Mutating a nanobody against a phosphagen kinase C-terminal domain-containing protein

The target is a phosphagen kinase C-terminal domain-containing protein from Lactobacillaceae.

Target sequence: MVELDNNLSKLAEEIIEYEKKKHLADNDVAFGSQVSVERVHNIKAMTATPTDEEVRALRRFMKNA

Starting nanobody, numbered sequentially along the chain rather than by an antibody scheme: QVQLQESGGGLVQAGGSLRLSCAASGNISSFYSLGWYRQAPGKERELVASITSDGRTLYADSVKGRFTISRDNAKNTVYLQMNSLKPEDTAVYYCAAYEPDEDLSSYYSGNYRIYWGQGTQVTVSS

Here is the predicted structure of the unmutated complex.
Amino acid sequence: MVELDNNLSKLAEEIIEYEKKKHLADNDVAFGSQVSVERVHNIKAMTATPTDEEVRALRRFMKNA
Amino acid sequence: QVQLQESGGGLVQAGGSLRLSCAASGNISSFYSLGWYRQAPGKERELVASITSDGRTLYADSVKGRFTISRDNAKNTVYLQMNSLKPEDTAVYYCAAYEPDEDLSSYYSGNYRIYWGQGTQVTVSS
């Protein structure tokens, strides 16, 4: 298992908490952020490194909705 | 191929109301999510509201309590009722549809699509 940087681990936790708070699934986050559902799933599981664009899109979505 | 056509935009004074409609060429009950985005000049396109096939809704914080999304599957139409409009709501509003269906093949292959309308201008004057 490759250790991810602090920024990646925080993003995964943010998505998990957001989905719990809003009662949403990965598909809802994918639609809202325009990041594919496969990418959302893999970023949450910390099995993929998000691009800078994906990080910005996910955080902007969750901050504003 | 799915096509989305928005209508109902226009010029309105602050405090007014507009109702946007989005007609789809396909059966909207088959889409996983339908929604409205907006883009103001110099800003990035942002989600305004979405509604899932099972009726769950999500709203941007900036529009909660003022805007209501709904869908009428019989008419293949999604609506955005916009009340208490503010100058900050001025933007081009886009209808969007997320390719339906969470079957295993589509989910794992990443084979999904977002369909976009051409947009309708909403202008709120003070």

However plausible they seem, all structures and binding effects here are predictions, not measurements.

The Y98L variant is one to drop, as it is predicted to bind the target worse than the starting design. Y98, in the binder's CDR3 loop, packs against the target's F31, and with leucine there the binder has no reliable placement. Leucine keeps the hydrophobic character but gives up the broad aromatic face, which this version of the interface may need.

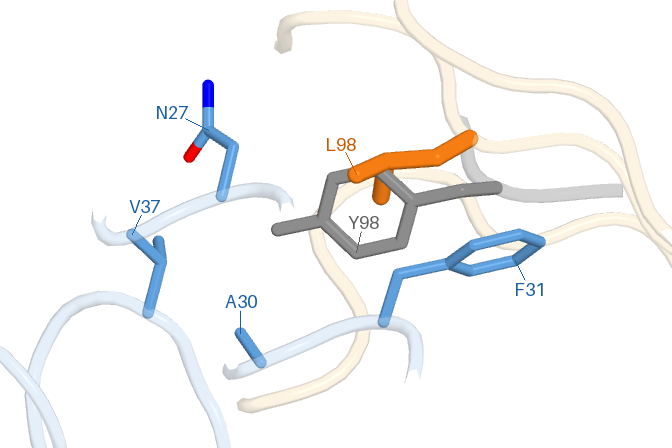
Y98L near target residues N27, A30, F31 and V37, with the old side chain in gray, the new one in orange and the target's residues in blue. These views use one predicted model apiece and draw its polar contacts as dashes; the text counts only contacts that most of the models share.

Following S50K, T52M and G110L, the binder is predicted to bind the target more weakly. In CDR2, S50 rests against the target's F31 and T52 grazes its D28, while G110 in CDR3 grazes its E38. All three replacements are larger, and the variant finds no convincing pose. Crowding is plausible, but no single mutation can be blamed.

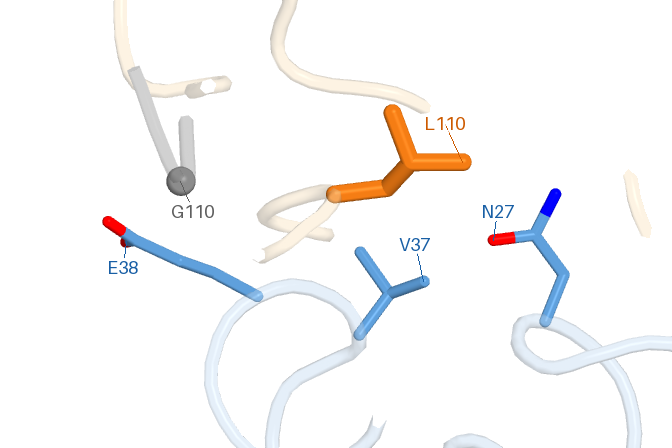
G110L, overlaid on the earlier design's pose, with target residues N27, V37 and E38.

The S109L variant, set against the running best, is a weaker binder in the prediction. S109 in CDR3 only brushes the target's E38, and with leucine the pose becomes uncertain. A greasy side chain may be a poor neighbor for a charged group that favors water.

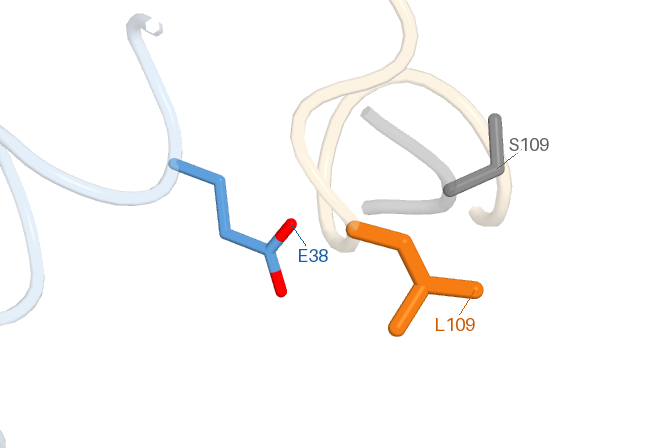
S109L, overlaid on the earlier design's pose, with target residue E38.

With E102L, the binder may well bind the target less avidly, going by the prediction. E102 in CDR3 has no lasting contact with the target, yet replacing it leaves no dependable pose. The contacts do not explain this, though an effect on loop shape is possible.

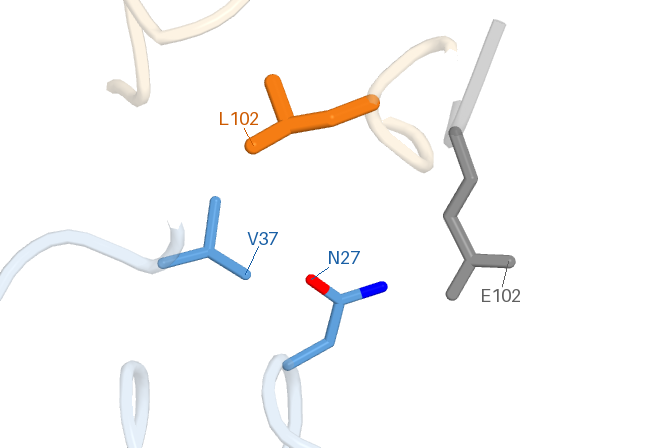
E102L, overlaid on the earlier design's pose, with target residues N27 and V37.

The modelled complex between the target and the Y32K, Y98F, Y112W variant holds less tightly than that of the running best. Y32 in CDR1 lies against the target's N27 and hydrogen-bonds to its D28. In CDR3, Y98 meets the target's F31, while Y112 packs on its S36 and hydrogen-bonds to that residue's backbone. The variant loses all three hydroxyls and has no trustworthy pose, so the individual effects cannot be separated.

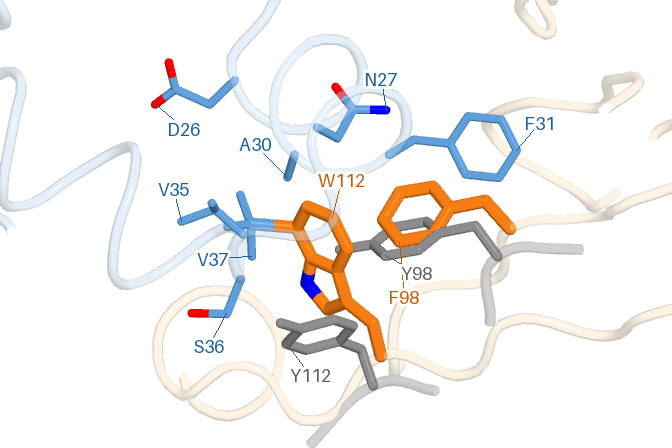
Y112W and Y98F, with target residues including A30, F31, V35 and S36.

Y32F is a probable impairment to predicted binding. Phenylalanine keeps the ring that meets the target's N27 but lacks the hydroxyl for bonding to its D28, and the pose is again unresolved. A purely hydrophobic ring seems ill suited to these polar neighbors. The starting design is still the running best.

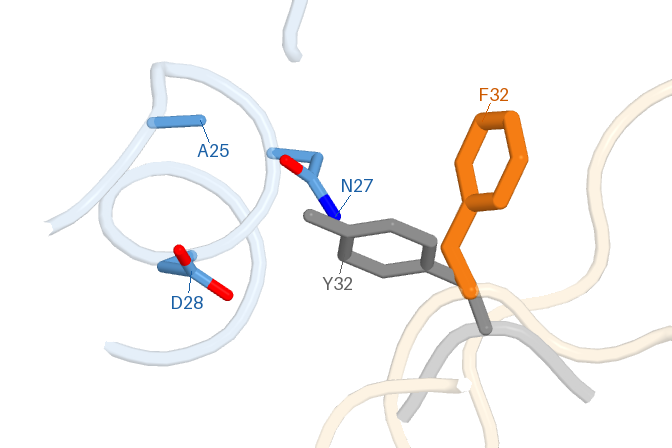
Y32F, with target residues A25, N27 and D28.

The Y32D, Y98L, Y112F variant is a keeper, predicted to bind the target far better, and it becomes the running best. The binder's D32 gives up the bond to the target's D28 and only skims N27. L98 packs against F31. F112 loses the backbone hydrogen bond to S36 but spreads across the target's Q34, V35 and S36. Elsewhere, the binder's Y37 gains a hydrogen bond to the backbone of the target's G32, its L47 reaches the target's F31, and its R56 reaches the target's L24.

These wider changes suggest that the binder settles in a little differently. Notice that Y98L is unfavorable alone yet belongs to a favorable combination. A mutation's effect depends on its surroundings, and the credit here goes to the three together.

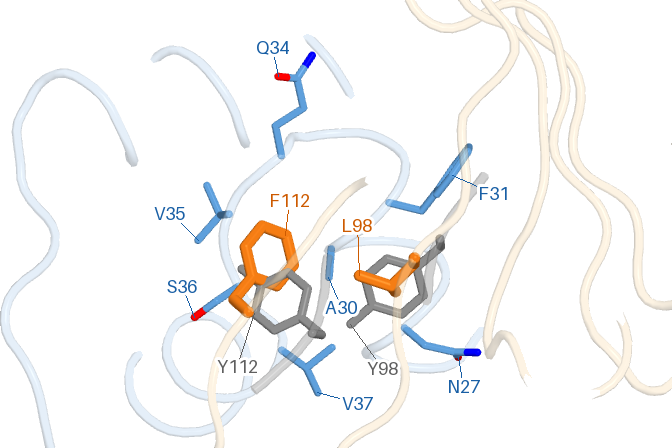
Y112F and Y98L, with target residues including F31, Q34, V35 and S36.

Following L34M, the binder is predicted to bind the target more strongly, and the mutation is carried forward. Leucine and methionine at this CDR1 position both make only glancing contact with the target's F31, so the contacts do not account for the gain. The more flexible methionine may fit better within the nanobody itself.

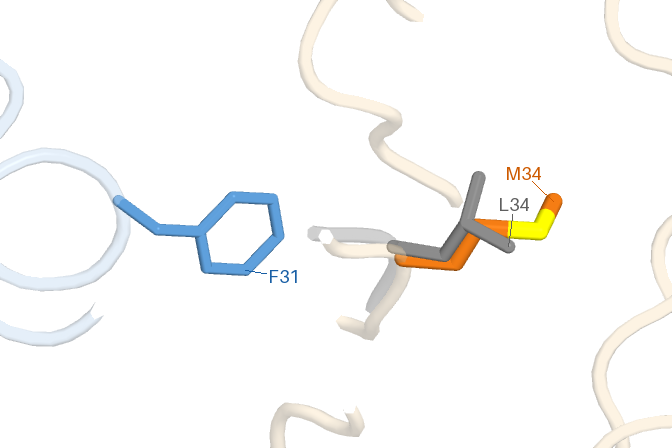
L34M, with target residue F31.

The Y107N variant, set against the running best, is computed to be a roughly equivalent binder. At this stage Y107 in CDR3 just brushes the target's E38, and asparagine makes no consistent contact. The ring appears to contribute little, but with nothing gained, the tyrosine stays.

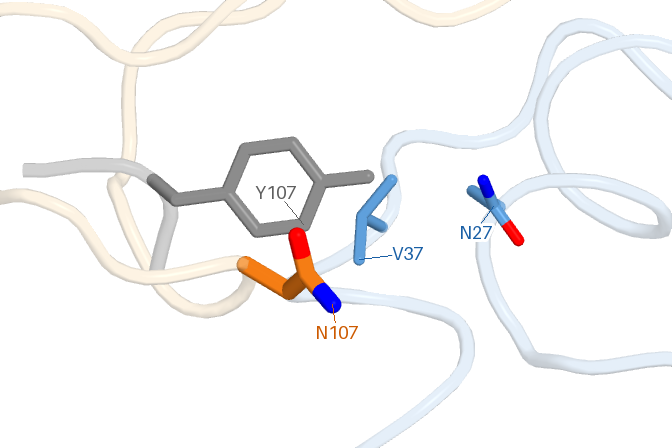
Y107N, with target residues N27 and V37.

With S33Y, L98M and F112V, the binder may well bind less avidly, as modelled, and the variant is set aside. The binder's S33 in CDR1 packs against the target's F31. Tyrosine there also reaches N27 and D28, hydrogen-bonding to the side chain and backbone of D28, while M98 stays against F31. However, F112 covers the target's A30, Q34, V35 and S36, whereas the smaller valine only grazes V37. The binder's R56 also loses its packing on the target's L24 and a hydrogen bond to N27. The lost contacts may outweigh the new ones, so added hydrogen bonds are no guarantee of a better design.

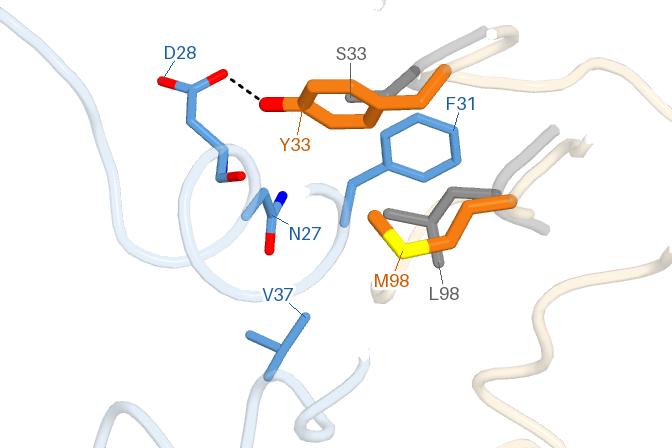
S33Y and L98M, with target residues N27, D28, F31 and V37.

The complex between the target and the L58N, A96R, S109T variant is predicted to hold far less tightly than that of the running best. L58 in CDR2 packs against the target's L24 and F61. In CDR3, A96 lies against the target's F31 and S109 brushes its E38. No credible pose remains. Making the leucine polar and putting a long, charged arginine beside F31 could each disrupt hydrophobic packing, though neither is tested alone.

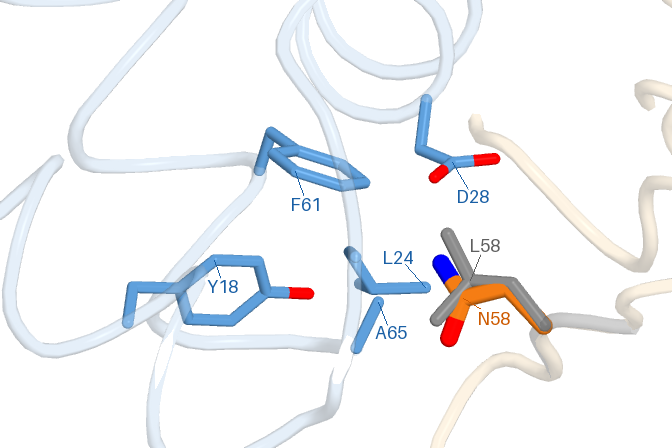
L58N, overlaid on the earlier design's pose, with target residues including L24 and F61.

S50Y is a probable impairment, and the predicted loss is large. The binder's small S50 sits directly against the target's F31, and with tyrosine the complex has no settled arrangement. Aromatic rings often pair well, but this one probably has no room.

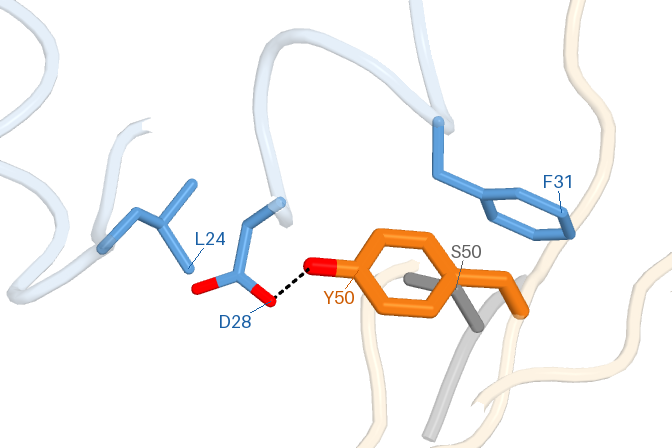
S50Y, with target residues L24, D28 and F31.

The S50T variant is one to drop, as it is predicted to bind the target far worse. Threonine keeps the hydroxyl and adds just a methyl group, yet the pose becomes unreliable here too. Together with the tyrosine result and the lysine-containing variant, this suggests that the space between the binder's position 50 and the target's F31 is very tight.

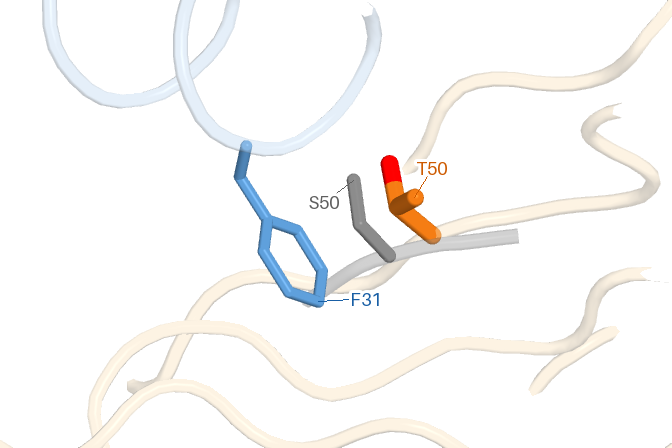
S50T, with target residue F31.

Following L98E, the binder is expected to bind the target much more weakly. L98 offers the target's F31 a hydrophobic surface, and with glutamate no clear pose emerges. The likely cost is that of taking a charge out of water and pressing it against a nonpolar ring.

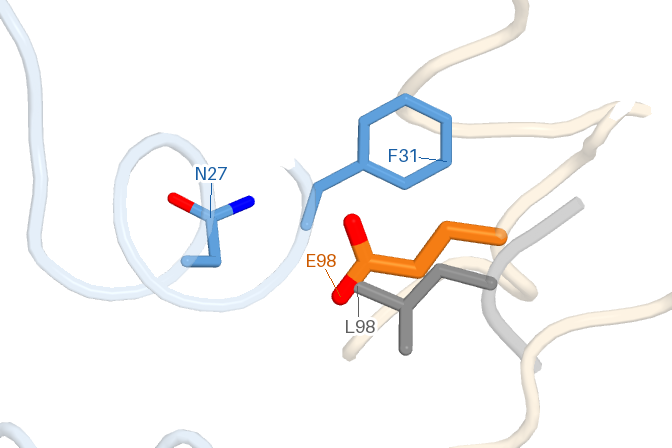
L98E, with target residues N27 and F31.

The S33I variant, set against the running best, is predicted to be a stronger binder and takes its place. The binder's I33 keeps serine's contact with the target's F31 and extends to N27. The binder's Y37 also gains a hydrogen bond to the target's Q34, and its I114 now packs against F31. Unlike position 50, this position seems to have spare room, which a branched hydrophobic side chain can usefully fill.

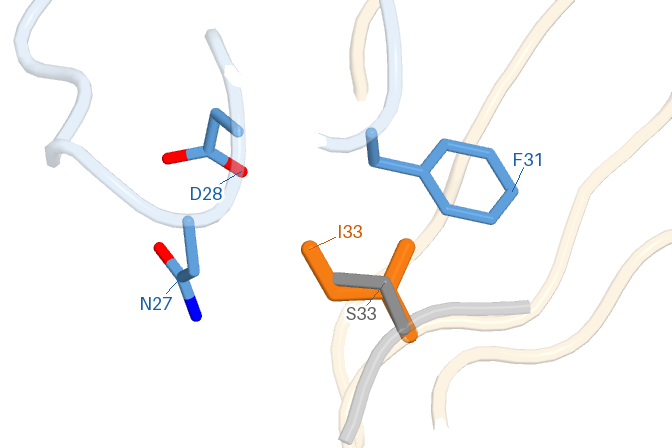
S33I, with target residues N27, D28 and F31.

With L58Y, the binder may well bind far less avidly, according to the prediction. Leucine nestles against the target's L24 and F61, while the tyrosine variant cannot be placed with confidence. The longer, rigid ring and its polar tip may not fit this hydrophobic patch. Along with the variant containing L58N, this hints that both size and polarity matter here.

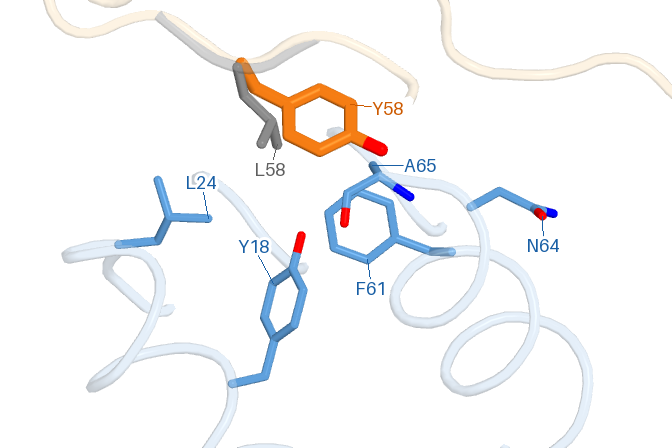
L58Y, overlaid on the earlier design's pose, with target residues including L24, F61 and A65.

The modelled complex between the target and the I33T, L98Y, F112Y variant holds less tightly than that of the running best. The binder's T33 keeps the contact with the target's F31 but loses N27. Y98 packs against F31 and A30 and hydrogen-bonds to the A30 backbone. Where F112 covers the target's A30, V35, S36 and V37, Y112 meets only V37, and the binder's I114 comes away from F31. As with the variant containing F112V, shrinking contact at position 112 accompanies a worse prediction, although the other mutations may share the blame.

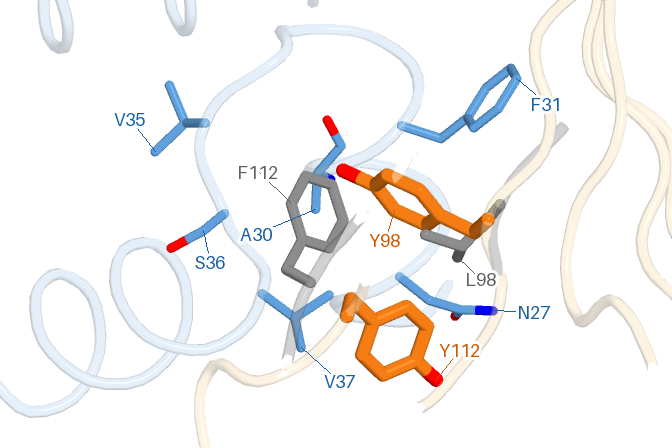
L98Y and F112Y, with target residues including A30, F31, V35, S36 and V37.

Y108Q is a probable wash for predicted binding and is not adopted. Y108 in CDR3 packs against the target's V37 and H41, while glutamine only skims E38. Losing that packing costs little, which suggests that it is peripheral to the interface.

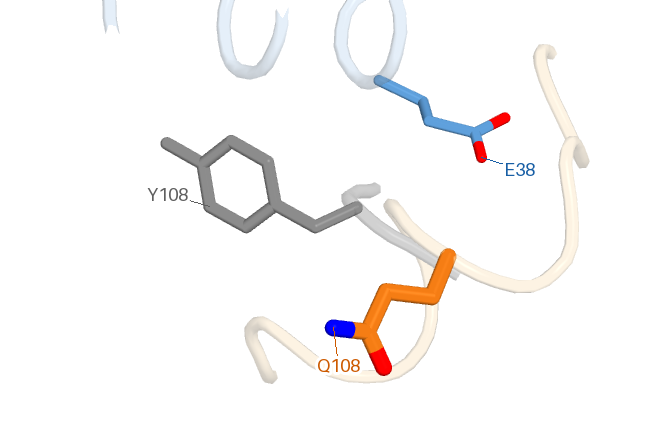
Y108Q, with the earlier binder overlaid on the new pose and target residue E38 shown.

The best design overall carries Y32D, S33I, L34M, Y98L and Y112F. It is predicted to bind far better than the starting design, and its interface is modelled with confidence.

Final sequence: QVQLQESGGGLVQAGGSLRLSCAASGNISSFDIMGWYRQAPGKERELVASITSDGRTLYADSVKGRFTISRDNAKNTVYLQMNSLKPEDTAVYYCAALEPDEDLSSYYSGNFRIYWGQGTQVTVSS

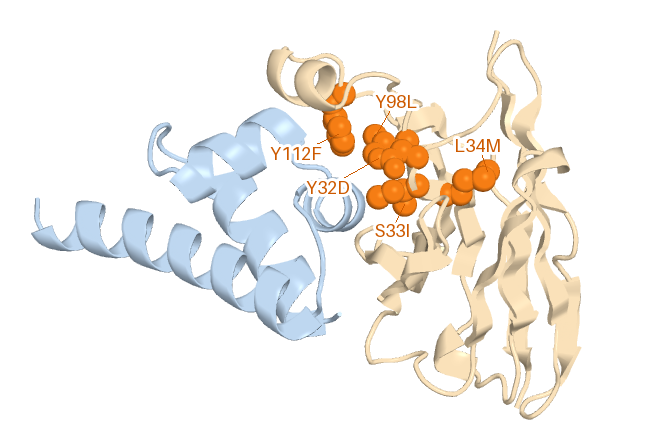
The whole final complex, with the target in pale blue, the binder in pale orange and the side chains that differ from the start as orange spheres.

Above all, the predictions favor a close, largely hydrophobic pocket around the target's F31, formed by the binder's I33, Y37, L47, S50, A96, L98 and I114. They favor isoleucine at 33, serine at the apparently cramped position 50, and methionine nearby at 34. Leucine at 98 is favored in the company of D32 and F112, with the phenylalanine lying across the target's A30, V35, S36 and V37. A second hydrophobic patch, the target's L24 and F61, is best served by leucine at binder position 58.

Polar contacts surround this core, though most are untested by mutation. The binder's D32 hydrogen-bonds to the target's N27, and its Y37 to the target's Q34 and the backbone of F31 and G32. Salt bridges join the binder's R56 to the target's D28, and the binder's E44 to the target's R56 and R60. Binder positions 107 and 108 each tolerate a polar amide without gain. The predictions argue against enlarging position 50, placing a negative charge at 98, putting tyrosine at 58 and, at least in the starting design, introducing leucine at 102 or 109.